The target is an LSM domain-containing protein from Bacillota: MRREQLEQMLGKKVTVTLFNNAVYTGTLRKTRDEAFKDNPNLFIPWKYYFLTNETNQCVSCLFRTSHVRSCKVIE

The starting nanobody, numbered sequentially along its chain, is: QLQLVESGGGLVQAGGSLRLSCTASGSSYGMGWFRQGPGKEREFVAYIVEIDGNTYYADSVKGRFTISRDNAKNTLYLQMNSLKSEDTAVYYCAALYVRRGRFENVWGKGTRVTVSS

The predicted pose of the binder on its target:
């Protein structure tokens, strides 16, 4: 899946199917690196995506565009 | 709550090797190691991402330490080679988690590593 296509879906509810056959549903989010560069107790790998539920809890692994078989917006 | 249990710490001579283990009770975005030396702030050591196994290391340990994970056993490893006295610290296993929209670590209790000259 191309990065541009996935980036257009940020903040939207999606169903993601990964190449490892995992399927997740939730709001598409992207990891951020800047908020954590000065925190000695936190390391966040950047350029990953993840999904959250309606209470902002993680419901997926971290993944990159290369891991995505399909991603479809749901309403 | 996710729980982490470290093991493998001990006393080792400089130039020696030690292998740390950390078993997790659940899933996370990825896991890593931090350490806190005497009188210092806790610092990042190494991290491995769950889905692709990409690894990240602090400059002070590159080439000497290797992080790995056995996903079937939900166990994280840190192979420490060519140990130096400055590697003396309590080593903490950490698992990356999101709570209330923010990234946080869940921490283990730590395992002590002492490197003697």
């Amino acid at each position: 899946m191309r990065r541009e296509q996935l980036e257009q879906m940020l903040g939207k509810k999606v169903t993601v199917t990964l190449f490892n056959n995992a399927v997740y549903t939730g709001t598409l989010r992207k990891t951020r690196d800047e908020a954590f560069k000065d925190n000695p107790n936190l390391f966040i790998p950047w350029k990953y995506y993840f999904l959250t539920n309606e209470t902002n809890q993680c419901v997926s692994c971290l993944f990159r565009t290369s891991h995505v078989r399909s991603c479809k917006v749901i309403e | 709550q996710l729980q982490l249990v470290e093991s493998g710490g001990g006393l080792v001579q400089a130039g020696g090797s030690l292998r740390l283990s950390c078993t997790a009770s659940g899933s996370s975005y990825g896991m890593g190691w931090f350490r806190q030396g005497p009188g210092k702030e806790r610092e990042f050591v190494a991290y491995i991402v769950e889905i692709d196994g990409n690894t990240y290391y602090a400059d002070s340990v590159k080439g000497r330490f290797t992080i790995s994970r056995d996903n079937a056993k939900n166990t994280l490893y840190l192979q420490m080679n060519s140990l130096k006295s400055e590697d003396t610290a309590v080593y903490y296993c950490a698992a990356l988690y999101v709570r209330r929209g923010r990234f946080e670590n869940v921490w283990g209790k730590g395992t002590r590593v002492t490197v003697s000259s």

All structures and changes in binding described here are predicted, not measured.

When it comes to Y29D with N54I, predicted binding stays about where it was. Binder Tyr29 lies against target Cys58 and Leu62, whereas Asp29 keeps only Leu62 and hydrogen-bonds to its backbone. Binder Ile54 cannot make the hydrogen bond from Asn54 to target Tyr48. The effects may cancel or both be small. The starting design remains the template, the best design so far.

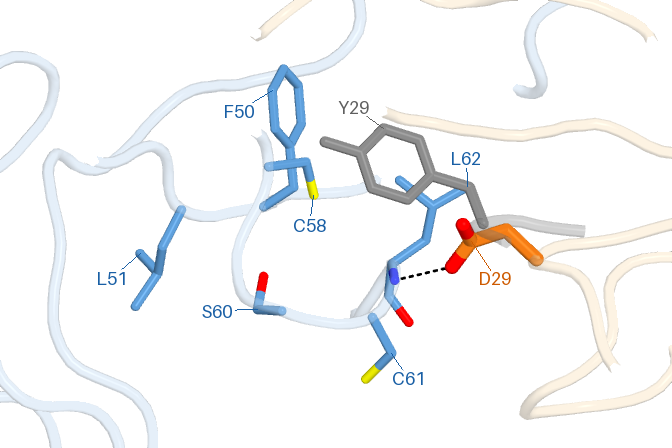
Y29D near target Cys58 and Leu62, with the old side chain gray, the new one orange and target residues blue. Here and below, any dashes link polar atoms that lie close in one sampled model; a bond that most other predictions lack is treated as absent in the text.

The complex bearing Y29L is predicted to be tighter than the template's. Leucine keeps target Cys58 and Leu62 and adds Cys61, suggesting that it fits this nonpolar patch better than the larger tyrosine. This variant becomes the template.

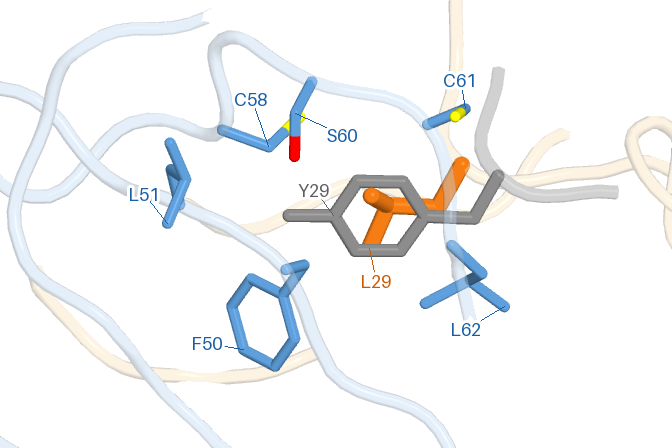
Y29L near target Cys58, Cys61 and Leu62.

Upon N54Y, the complex is expected to form less readily. Tyrosine gives up the hydrogen bond to target Tyr48 and only grazes Tyr48 and Arg64. Elsewhere, binder Ile51 gains target Cys61, while binder Phe103 loses target Leu42, so the cost need not arise from the hydrogen bond.

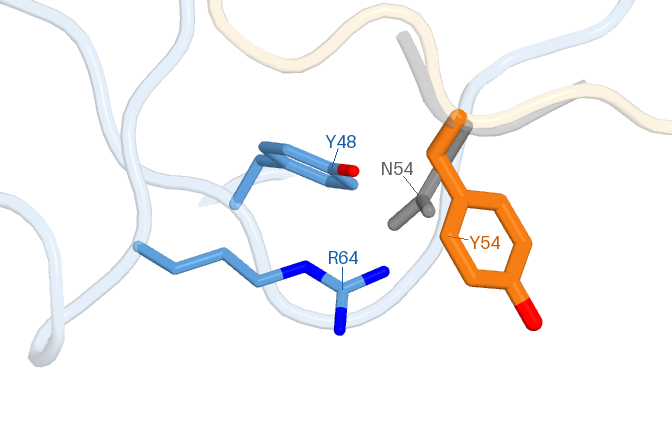
N54Y near target Tyr48 and Arg64.

Introduced into the template, Y97F produces essentially no change in computed binding and is not retained. The ring's contact with target Cys58 lapses, but binder Val98 gains a main-chain hydrogen bond to that residue, which may compensate.

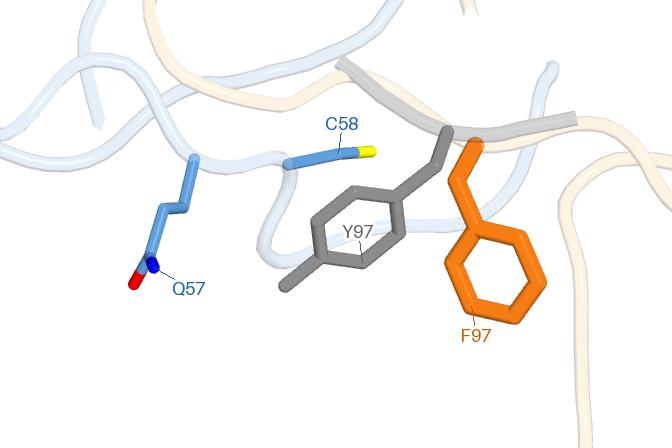
Y97F near target Gln57 and Cys58.

L96I pushes predicted binding downward. Both isomers lightly touch target Leu42 and Phe43, and a marginal contact moves from target Pro45 to Ile44. Binder Asn105 also gains target Leu42. These small differences do not explain the loss.

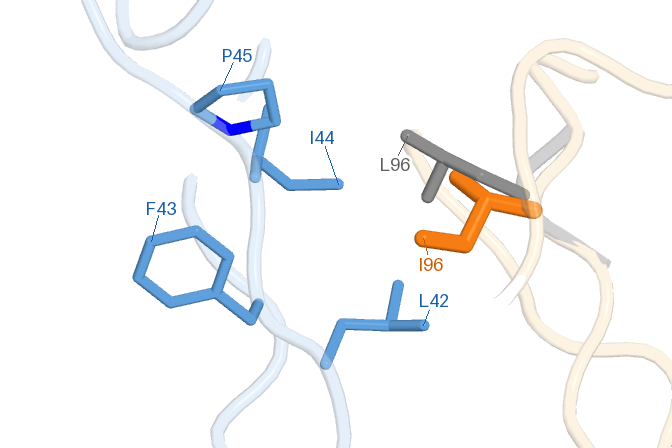
L96I near target Leu42, Phe43, Ile44 and Pro45.

Against the template, the variant with L29I, F103G and N105S is predicted to bind worse. Binder Ile29 retains only target Cys61. Glycine removes the ring that rested on target Leu42, Ile44 and Phe50, making a backbone hydrogen bond to target Cys58 instead, and serine loses the bond to the backbone of target Asn41. The binder shifts, and its Phe34 and Phe44 change partners. Lost hydrophobic packing is a plausible cause, although no replacement is isolated.

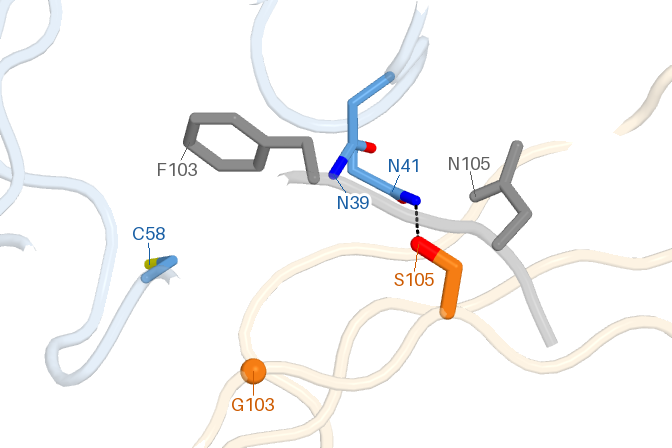
F103G and N105S near target Asn39, Asn41 and Cys58, with the old binder laid onto the new pose.

With L29F and Y56G, modelled binding gets far worse. The binder cannot be placed reliably, so its new contacts are unknown. Phenylalanine may crowd target Cys58, Cys61 and Leu62, while glycine deletes the ring that covered target Phe43 and Pro45.

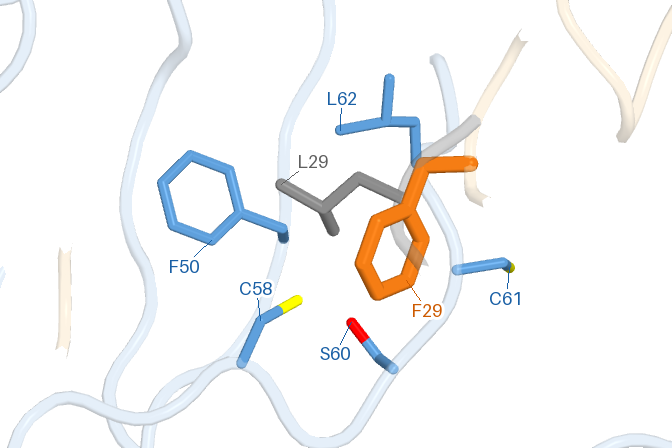
L29F near target Cys58, Cys61 and Leu62.

The complex bearing L29I, G30A and N105D is expected to be far looser, and again no trustworthy arrangement emerges. Binder Gly30 had no stable target contact, but the other replacements reshape the side chain facing target Leu62 and introduce a charge beside target Asn41. Unlike asparagine, an aspartate side chain cannot donate a hydrogen bond, which may matter at that backbone contact.

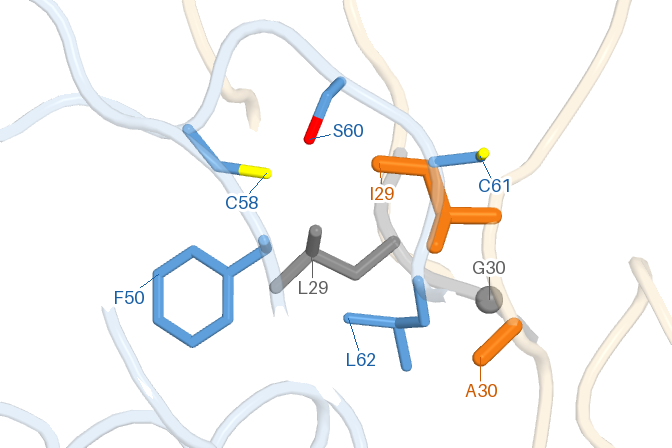
L29I and G30A near target Cys58, Cys61 and Leu62.

Upon Y47D, Y56F and R100K, the complex is predicted to form far less readily, with no dependable geometry. In the template, both tyrosines rest on target Phe43 and Pro45, while binder Arg100 only brushes target Thr55 and Asn56. A carboxylate facing that nonpolar pair is a reasonable suspect, but its effect is not separated from the others.

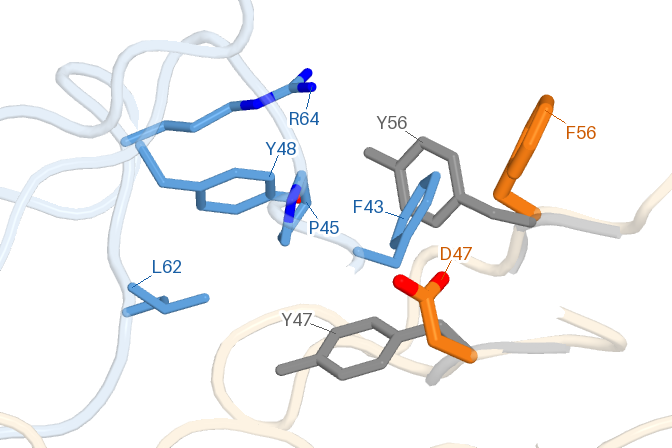
Y56F and Y47D near target Phe43 and Pro45, with the variant laid onto the earlier design's pose.

Introduced together, E50D and N54G produce a loss in computed binding. Neither acid at binder position 50 contacts the target steadily, and glycine forfeits the hydrogen bond to target Tyr48, although binder Ile51 gains target Leu62. A more flexible binder loop may contribute.

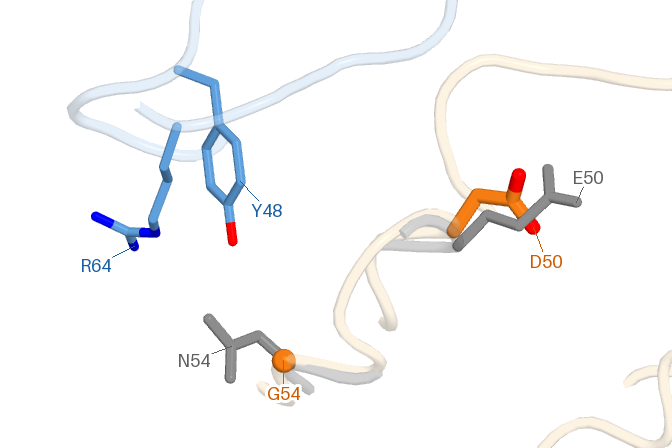
N54G and E50D near target Tyr48 and Arg64.

L96I with G101N moves predicted binding downward. Binder Ile96 now sits against target Ile44. Binder Asn101 touches target Asn56 but lacks the main-chain hydrogen bond that glycine made there. Because L96I is unfavorable alone, the cost of losing this bond is uncertain.

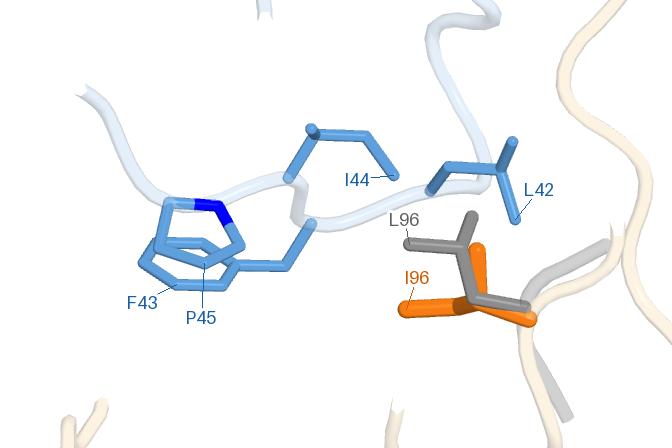
L96I beside target Leu42 through Pro45.

Relative to the template, L29I, G30S and V98I give worse modelled binding. Binder Ile29 loses target Cys61, the serine skims target Leu62, and binder Ile98 keeps valine's contacts with target Phe50 and Cys58. The patch may prefer leucine's shape, though isoleucine is not tested alone.

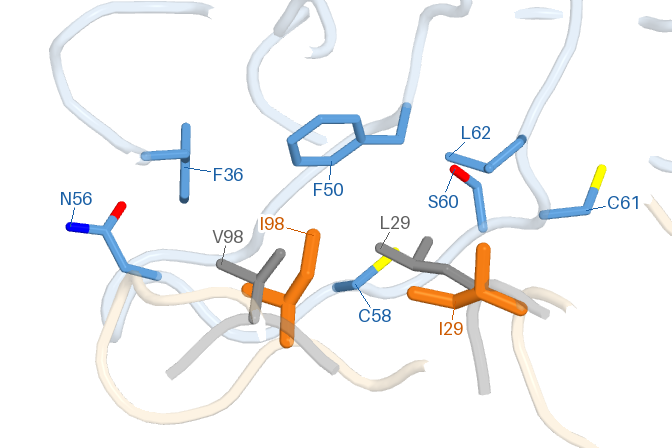
V98I and L29I near target Phe50, Cys58, Cys61 and Leu62.

As for I51Y with R100H, predicted binding gets better. Binder Ile51 contacted target Phe63 and His67; tyrosine leaves Phe63, keeps His67 and reaches target Leu18, Asn20 and Cys61. A large ring with a polar tip plausibly suits this mixed surface. Histidine, like arginine, only brushes target Thr55 and Asn56, but its contribution cannot be excluded. Both replacements enter the template.

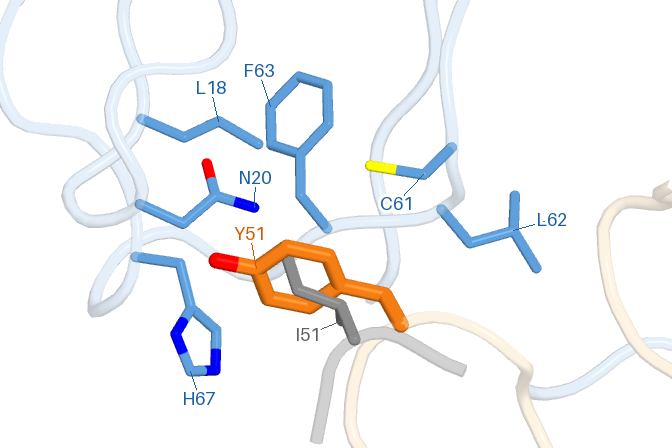
I51Y near target Leu18, Asn20, Cys61 and His67.

The complex bearing L96Y is predicted to be far looser than the new template's. Contact moves from target Ile44 to Leu42, and binder Arg42, Asn105 and Trp107 all lose their hold on target Asn41. The bulky ring may push this target loop away.

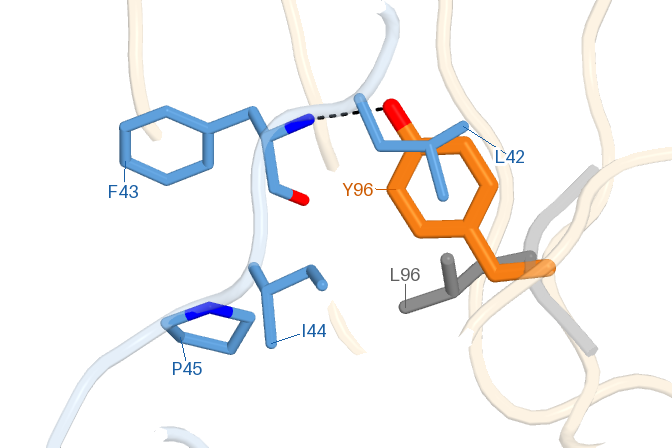
L96Y near target Leu42, Phe43, Ile44 and Pro45.

Upon D52E, the complex is expected to form far less readily. The longer acid transfers its hydrogen bond and packing from target Tyr48 to His67. Binder Val49 gains target Leu62, and binder Arg42 loses its bond to target Asn41. Since the charge is unchanged, side-chain length probably matters here.

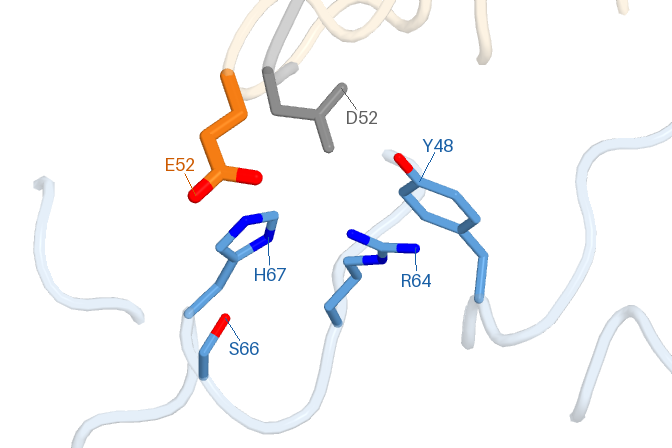
D52E near target Tyr48, Arg64 and His67.

Introduced into the template, Y47F, N54W and H100R produce a gain in predicted binding, and all are kept. Binder Phe47 preserves the packing on target Phe43 and Pro45, so the hydroxyl appears dispensable. Tryptophan gives up the hydrogen bond to target Tyr48 and only grazes Tyr48 and Arg64, while the restored binder Arg100 forms a main-chain hydrogen bond with target Asn56. Binder Arg42 loses its bond to target Asn41 here too, suggesting that it is inessential. The contacts do not clearly explain the gain, and no single replacement can be credited.

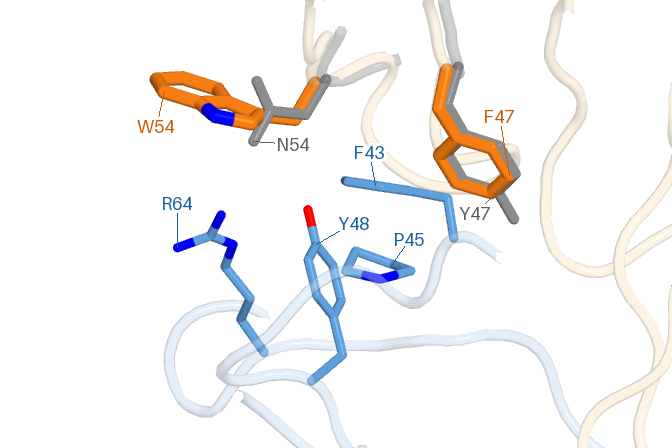
Y47F and N54W near target Phe43, Pro45, Tyr48 and Arg64.

This last variant is the best overall. It differs from the start by Y29L, Y47F, I51Y and N54W and is predicted to bind far better, with moderate confidence in the modelled interface. Its sequence is: QLQLVESGGGLVQAGGSLRLSCTASGSSLGMGWFRQGPGKEREFVAFIVEYDGWTYYADSVKGRFTISRDNAKNTLYLQMNSLKSEDTAVYYCAALYVRRGRFENVWGKGTRVTVSS

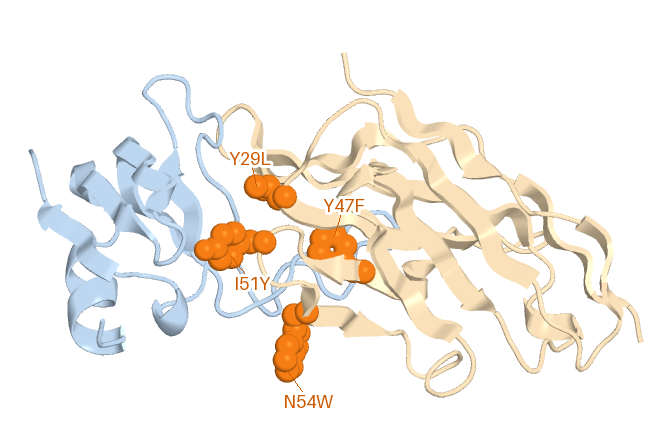
The final complex, with the target pale blue, the binder pale orange and side chains that differ from the start as orange spheres.

The predictions favor a binder that covers the target's nonpolar loop residues with closely fitting side chains. Leucine at binder position 29 suits target Cys58, Cys61 and Leu62, and is the only improvement demonstrated in isolation. Aromatic rings at binder positions 47 and 56 cover target Phe43 and Pro45, binder Phe103 meets target Leu42, Ile44 and Phe50, and binder Tyr51 spans target Leu18, Asn20, Cys61 and His67. Support for these rings comes from modelled contacts and combined replacements.

The favored design also places polar groups precisely. The short binder Asp52 hydrogen-bonds to target Tyr48 and forms a salt bridge with target Arg64. Binder Asn105 holds the backbone of target Asn41, and the main chain of binder Val98, Arg100 and Gly101 pairs with target Cys58 and Asn56. Binder position 54 can do without its hydrogen bond in some combinations, but follows no simple rule. The predictions disfavor glutamate at binder position 52, isoleucine or tyrosine at 96 and tyrosine at 54, as well as combinations that strip away the aromatic rings, replace Asn105, or exchange Leu29 for isoleucine or phenylalanine.